Biochemist: The target is the REDY-like protein HapK, from Sphingomonadaceae: MRYILHVTSRAVAGREAEYDRWYDEVHSVEMCRLPGILSCTRYRELDMTGTETGLFVADYEVETNDPAALLNSVFAAAPTMRLTDSIDMESPRFTFLKPTGPERI

The starting antibody Fv, numbered sequentially along each chain, is: VH: QVQLVQSGAEVKKPGASVKVSCKASGYLEGYAGMHWVRQAPGQGLEWMGYIFDLLDIIKYNEKFKGKATMTSDTSASTAYMELSSLRSDDTAVYYCARVEFATPIYKEYWGQGTTVTVSS VL: DIVMTQSPSTLSASVGDRVTITCKASQSILKLLAWYQQKPGKAPKLLISDASTLQSGVPSRFSGSGSGTEFTLTISSLQPDDFATYFCQQRYSLPKTFGQGTKLEIK

Predicted structure:
């Protein structure tokens, strides 16, 4: 079954560009090599005036019969990944989104 | 449901060191950081740093670098903070706080505090 | 370091009063502000995260607002259990920093 693994995070204040490059060039690549992670689309959150809030968003398309097991495998792989010290370590939040039906146009 | 139990009060002389422990019990999420916060008598709160043992990440408030050493024993679910070269102005209550980050809901748990008194 | 300034330092009020405590940051912290309650001899208790998100088990008479550099904690109708010291904390940059506290006393 397909889900979105919705991940939000923040960079250390003033290191947003470094964090953005690391995510693009290193982290998303390593994540997409993990079994069950098919793709990653990244976003920057905006407020209602169109100003960036500083929140980084990554939506991973994932294929799994067991979302909890997939998330555990991601955490088990984390020690082998190339980490950055430009991440705000307390900021990450992980949520699975389940599709409820076909896309509406 | 998570409880943090800290070691008991300590009375020390200037120049000594002290090691405060913080043991977590109950149902523990596998991904969390342990923070240390101090409160001098009649004063506000100061953040000292955090340790994320699973990821081998330690960050200190620069003010406490060289004074405080944070470690952990994952097998005992216990974090430690050692204070070296104690001075009278190190007299404070020291709190540990556990912040869980592997859940969609922010969760934060505090220890009861450990009073460290440094007197001649 | 980001300096957090609370006002007032001490507030006297009666049961049933509406009170407001303010917290000002020395630079923008977006909405990355927490409010804590602390009673004598006890650890701080988290009331509000992200400026306005009420924590589980915290009474709805507590609310928070603000963004950028100015934030408020409001208690809509004081109860006897609410007499305590209140701290704000910024979580935008390291080191995390607290305000000096506001002592809320019974009149």

Where do they meet?

Structural biologist: Heavy-chain Tyr31 and Ala102 lie against target Phe75, while heavy-chain Tyr50, Phe52 and Ile57 gather around target Met89. Target Glu90 forms a hydrogen bond with heavy-chain His35 and a salt bridge with light-chain Lys96. Every structure, gain, loss and tie here is a computational estimate, not a measurement.

Biochemist: What does light-chain p.Leu32Gln do in CDR-L1?

Structural biologist: It scores level with the start, which stays the best design so far. Glutamine rests against target Arg10 as leucine does, so this contact apparently tolerates a polar side chain.

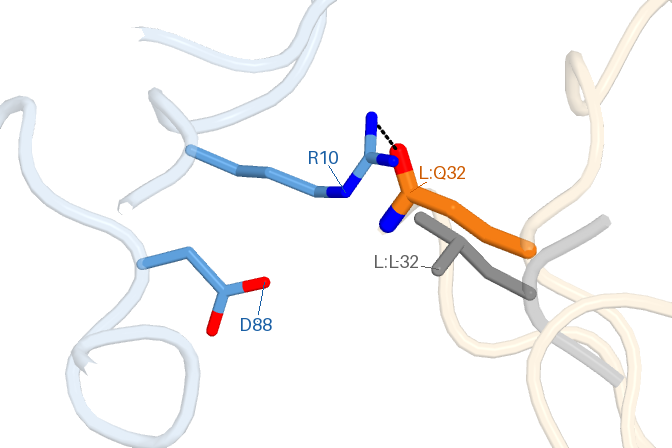
Light-chain p.Leu32Gln, with the old side chain gray, the new one orange, and target Arg10 and Asp88 blue. In every panel, a dashed line is a polar contact in that particular model; some don't hold up in repeat predictions, and the text doesn't count them.

Biochemist: What about heavy-chain p.Tyr31Asn and p.Phe101Glu with light-chain p.Leu30Ile and p.Tyr92Phe?

Structural biologist: That variant scores below the start. Originally, heavy-chain Tyr31 and Phe101 meet target Phe75 and Pro92 respectively, light-chain Leu30 grazes target Arg10 and Thr53, and light-chain Tyr92 touches target Ala13. The variant has no reliable placement. Trading two aromatic rings for polar groups may cost packing, but no single replacement can be blamed.

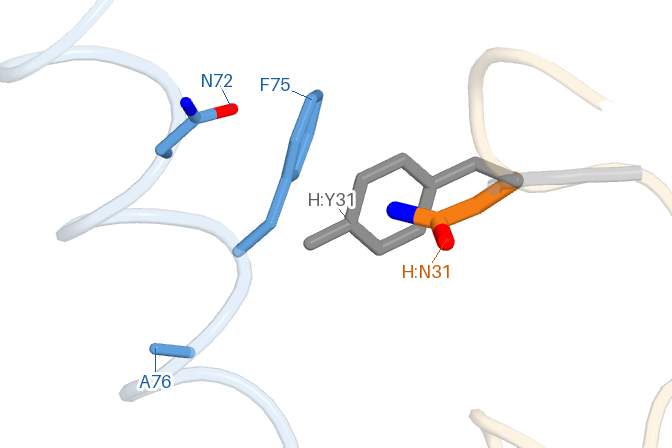
Heavy-chain p.Tyr31Asn, laid onto the earlier pose, with target Asn72, Phe75 and Ala76.

Biochemist: And heavy-chain p.Leu54Ile, in CDR-H2?

Structural biologist: It roughly ties with the start and is set aside. Both isomers only brush target Pro79, so their branching probably matters little.

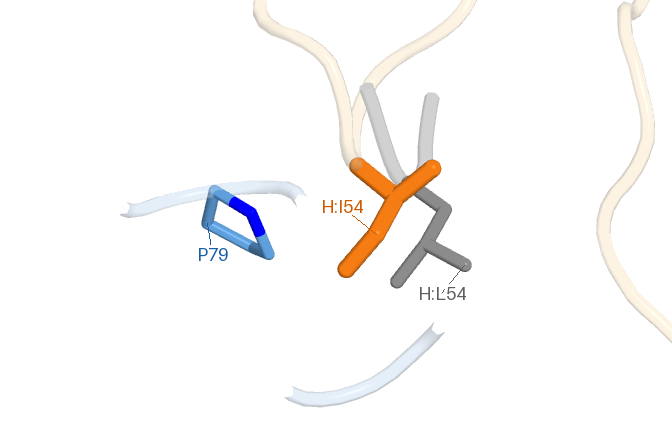
Heavy-chain p.Leu54Ile beside target Pro79.

Biochemist: How does light-chain p.Leu32Glu fare?

Structural biologist: It scores below the start. Leucine leans on target Arg10, and glutamate might be expected to pair with that positive charge, yet no dependable pose emerges. The contacts leave this unexplained.

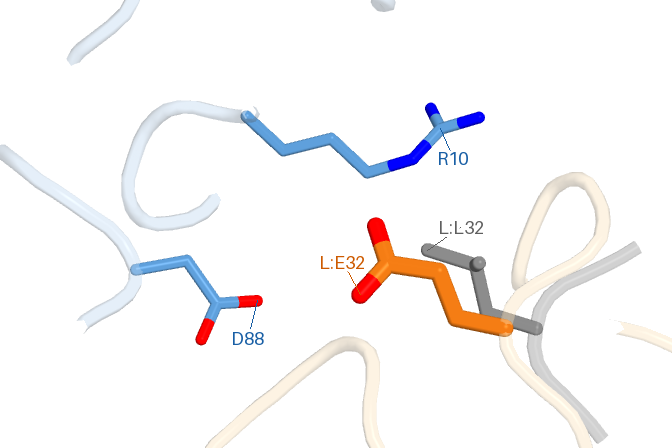
Light-chain p.Leu32Glu with target Arg10 and Asp88.

Biochemist: What about heavy-chain p.Ala102Tyr, in CDR-H3?

Structural biologist: The result is on a par with the start, so alanine stays. Tyrosine keeps the contact with target Phe75, reaches target Pro92 and Phe94, and forms a backbone-to-backbone hydrogen bond with that proline. A wider footprint brings no clear predicted benefit here.

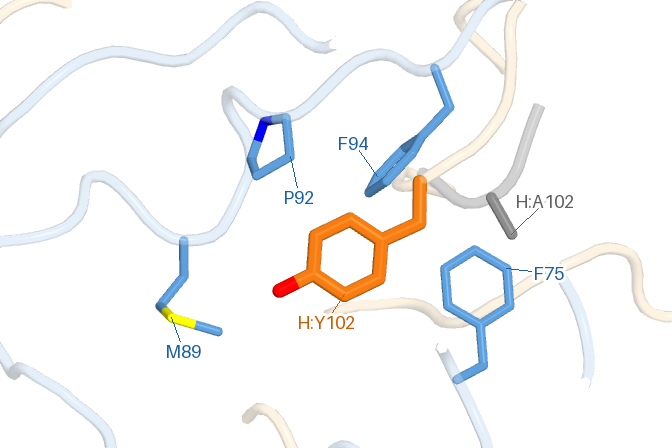
Heavy-chain p.Ala102Tyr among target Phe75, Met89, Pro92 and Phe94.

Biochemist: And light-chain p.Leu32Val?

Structural biologist: It scores about even with the start and is not kept. Valine is shorter than leucine but still reaches target Arg10, which seems to suffice.

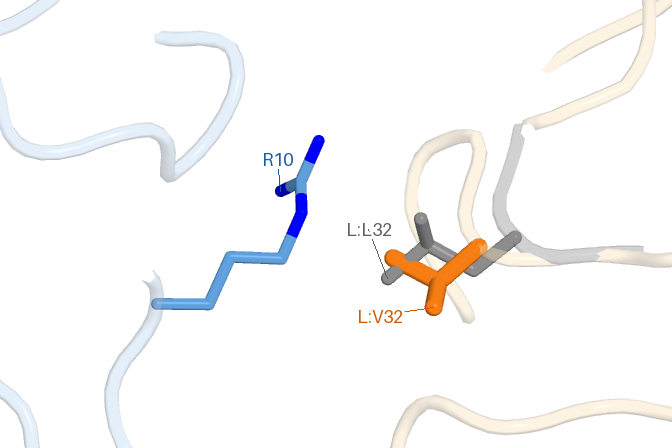
Light-chain p.Leu32Val beside target Arg10.

Biochemist: What happens with heavy-chain p.Phe52Gln, in CDR-H2?

Structural biologist: This one scores below the start. Phenylalanine lies against target Met89, whereas the glutamine variant cannot be placed with confidence. Aromatic rings pair well with methionine's polarizable sulfur, and an amide is probably a poor substitute.

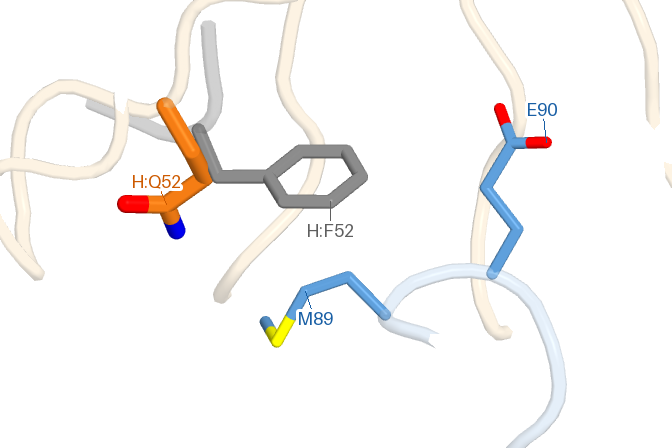
Heavy-chain p.Phe52Gln with target Met89 and Glu90.

Biochemist: And heavy-chain p.Phe52Asn?

Structural biologist: It also scores below the start. Its pose is uncertain, but a shorter amide presumably offers target Met89 little of the ring's nonpolar surface.

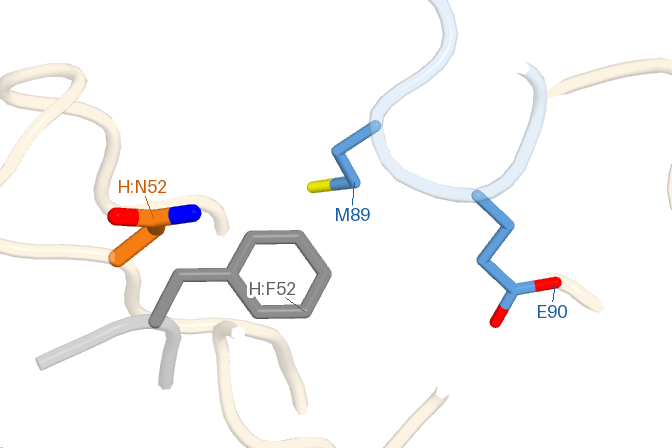
Heavy-chain p.Phe52Asn with target Met89 and Glu90.

Biochemist: How about light-chain p.Leu32Ser?

Structural biologist: Serine scores below the starting leucine. No trustworthy pose shows whether the contact with target Arg10 survives. Since glutamine and valine are tolerated but glutamate is not, the position seems to prefer an uncharged side chain larger than serine.

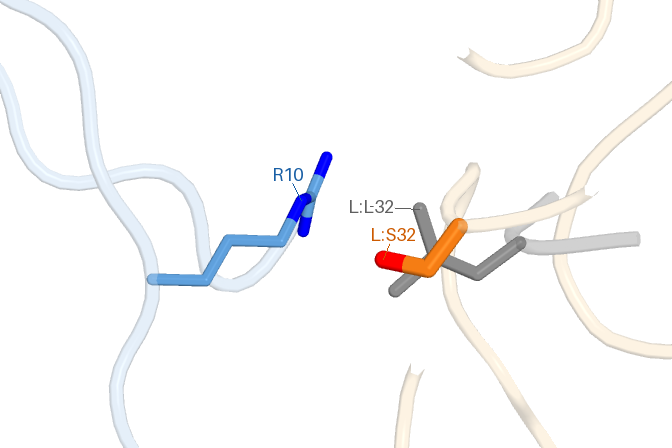
Light-chain p.Leu32Ser beside target Arg10.

Biochemist: What does heavy-chain p.Phe52Arg do?

Structural biologist: It scores below the start. The ring against target Met89 is gone, and the new arrangement is unresolved. Arginine could in principle pair with target Glu90, but charge apparently does not make up for the lost packing.

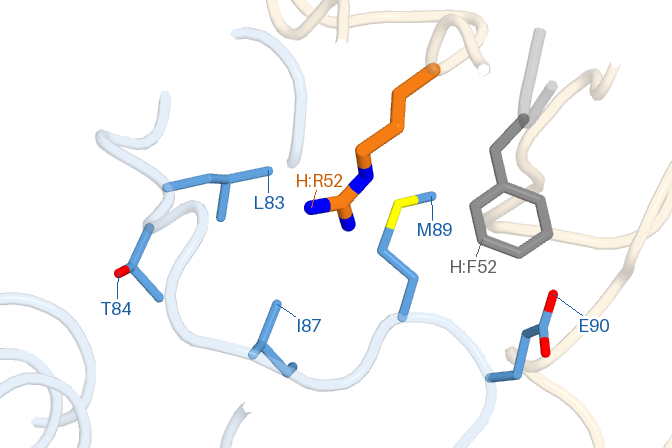
Heavy-chain p.Phe52Arg with target Leu83, Thr84, Ile87, Met89 and Glu90.

Biochemist: And heavy-chain p.Ala102Met?

Structural biologist: It comes out level with the start, still the best design so far. Methionine retains alanine's contact with target Phe75 and adds target Phe94. As with tyrosine, extra bulk seems to fit without helping.

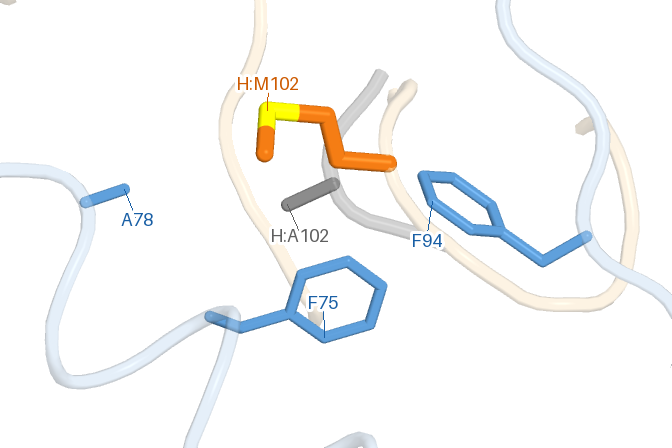
Heavy-chain p.Ala102Met with target Phe75, Ala78 and Phe94, the old binder laid onto the new pose.

Biochemist: What about heavy-chain p.Tyr31Leu, in CDR-H1?

Structural biologist: It scores above the start and becomes the best design so far. Leucine sits against target Phe75 as tyrosine does, and heavy-chain Leu55 gains a contact with target Ala78. The smaller nonpolar side chain may let the antibody settle better against this helical patch.

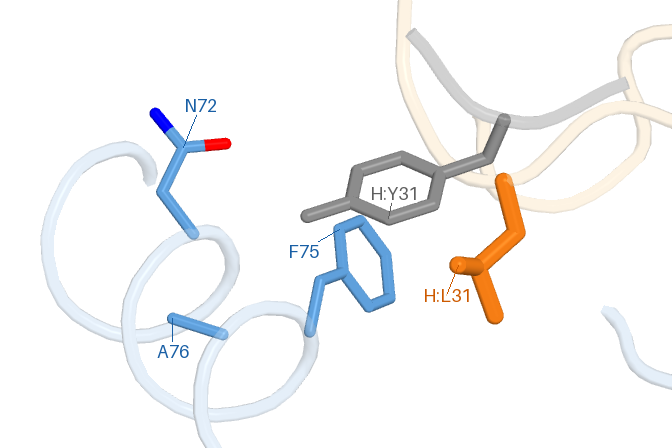
Heavy-chain p.Tyr31Leu with target Asn72, Phe75 and Ala76.

Biochemist: On that background, what of heavy-chain p.Phe52Lys, p.Ala102Met, p.Thr103Trp and p.Tyr106Gln together?

Structural biologist: They score far below the best design so far, and none is kept. Beforehand, heavy-chain Phe52 covers target Met89 and Glu90. In heavy-chain CDR-H3, Ala102 meets target Phe75 and Phe94, Thr103 skims target Phe94, and Tyr106 rests on target Arg93. Afterwards, no pose is convincing. Losing heavy-chain Phe52 is a plausible contributor, given the single replacements there, but this variant cannot separate the effects.

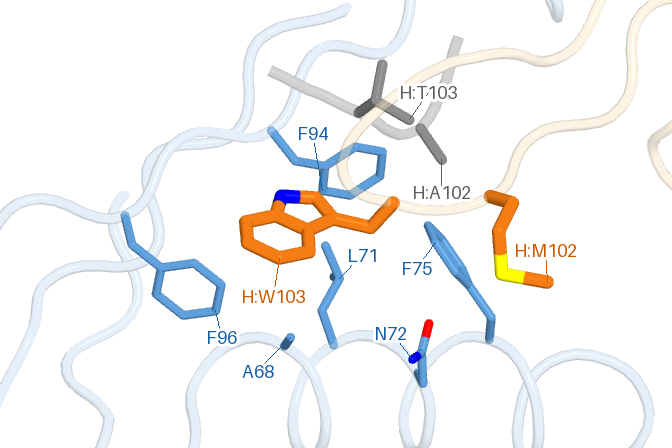
Heavy-chain p.Thr103Trp and p.Ala102Met with target residues including Leu71, Phe75, Phe94 and Phe96.

Biochemist: And heavy-chain p.Tyr106Asn, in CDR-H3?

Structural biologist: It scores far above the best design so far and is carried forward alongside heavy-chain Leu31. Tyrosine's packing against target Arg93 gives way to a hydrogen bond from asparagine to the backbone of target Pro92. Heavy-chain Phe101 gains packing against target Phe75 and Phe94 while losing it at target Glu90. Heavy-chain Thr103 reaches target Leu71, and heavy-chain Leu54 loses its contact with target Pro79. The short amide probably suits the exposed backbone and lets the loop fit the neighbouring nonpolar surface better.

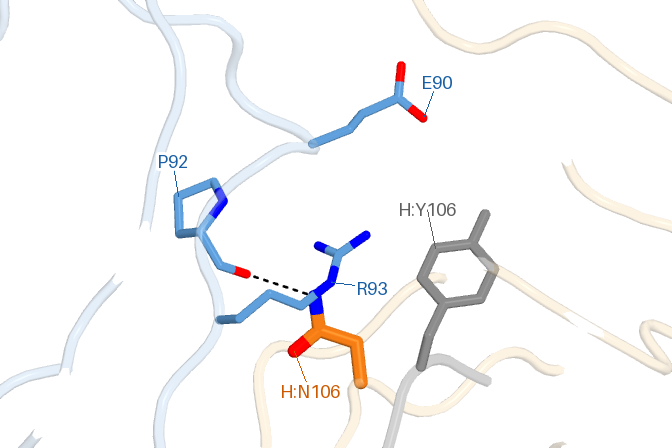
Heavy-chain p.Tyr106Asn with target Glu90, Pro92 and Arg93.

Biochemist: What about heavy-chain p.Gly30Pro, p.Leu31Trp, p.Gly33Phe and p.Phe101Thr together?

Structural biologist: The combination scores above the best design so far, and all four are kept. In heavy-chain CDR-H1, neither glycine has a steady target contact, whereas Pro30 meets target Phe75 and Phe33 lies against target Met89 and Glu90. Heavy-chain Leu31 touches target Phe75 and Ala78, while its tryptophan successor spans target Phe75, Pro92 and Phe94.

In CDR-H3, heavy-chain Phe101 packs against target Phe75, Met89, Pro92 and Phe94; threonine instead hydrogen-bonds through its backbone to target Arg93. Heavy-chain Ala102 gains packing and a backbone-to-backbone hydrogen bond with target Phe94, and heavy-chain Leu54 reaches target Phe75. Heavy-chain His35 loses its packing against target Glu90, and heavy-chain Thr103 its hydrogen bond to the target Phe94 backbone. CDR-H1 may be taking over the nonpolar surface while CDR-H3 pairs with the strand, though no replacement can be credited alone.

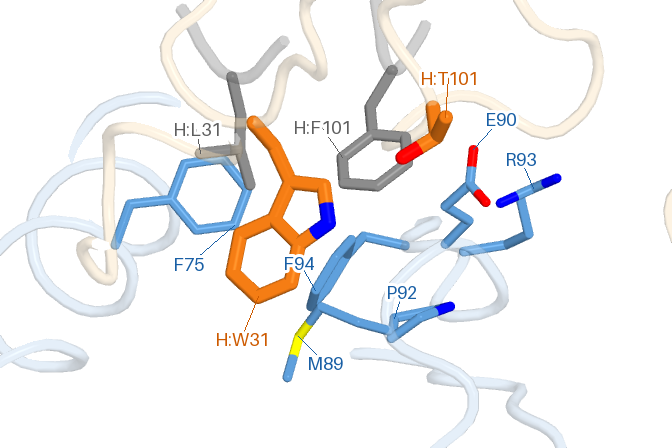
Heavy-chain p.Phe101Thr and p.Leu31Trp with target Phe75, Met89, Glu90, Pro92, Arg93 and Phe94, the old binder laid onto the new pose.

Biochemist: Which design is best overall?

Structural biologist: The one carrying heavy-chain p.Gly30Pro, p.Tyr31Trp, p.Gly33Phe, p.Phe101Thr and p.Tyr106Asn. It scores far above the start, with a confidently predicted interface.

Its sequence is: VH: QVQLVQSGAEVKKPGASVKVSCKASGYLEPWAFMHWVRQAPGQGLEWMGYIFDLLDIIKYNEKFKGKATMTSDTSASTAYMELSSLRSDDTAVYYCARVETATPINKEYWGQGTTVTVSS VL: DIVMTQSPSTLSASVGDRVTITCKASQSILKLLAWYQQKPGKAPKLLISDASTLQSGVPSRFSGSGSGTEFTLTISSLQPDDFATYFCQQRYSLPKTFGQGTKLEIK

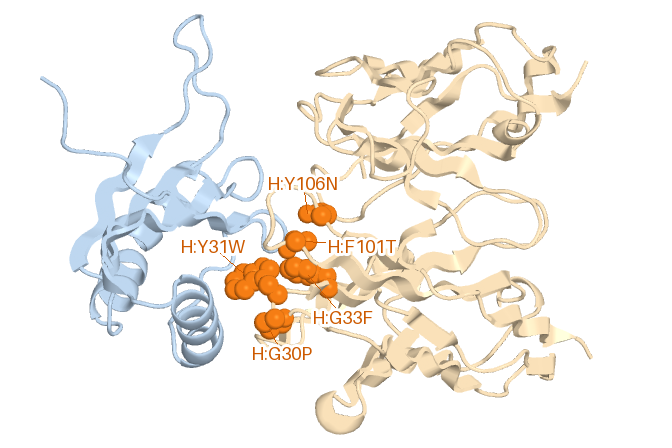
The final complex, target pale blue and binder pale orange, with side chains that differ from the start as orange spheres.

Biochemist: So what does this target want from a binder?

Structural biologist: The predictions favor nonpolar cover for target Phe75, Pro92 and Phe94, centred on heavy-chain Trp31 with help from heavy-chain Pro30, Leu54 and Ala102. Around target Met89, they favor aromatic and aliphatic side chains: heavy-chain Phe33, Phe52, Leu55 and Ile57. Target Glu90 keeps its polar partners, heavy-chain His35 and light-chain Lys96. Along the target strand, hydrogen bonding is favored, with heavy-chain Asn106 and the Thr101 backbone now engaging target Arg93, and the heavy-chain Ala102 backbone pairing with target Phe94.

They disfavor polar or charged replacements for heavy-chain Phe52, tyrosine rather than asparagine at heavy-chain 106, and serine or glutamate at light-chain 32. Simply enlarging heavy-chain Ala102 adds contacts without a predicted gain.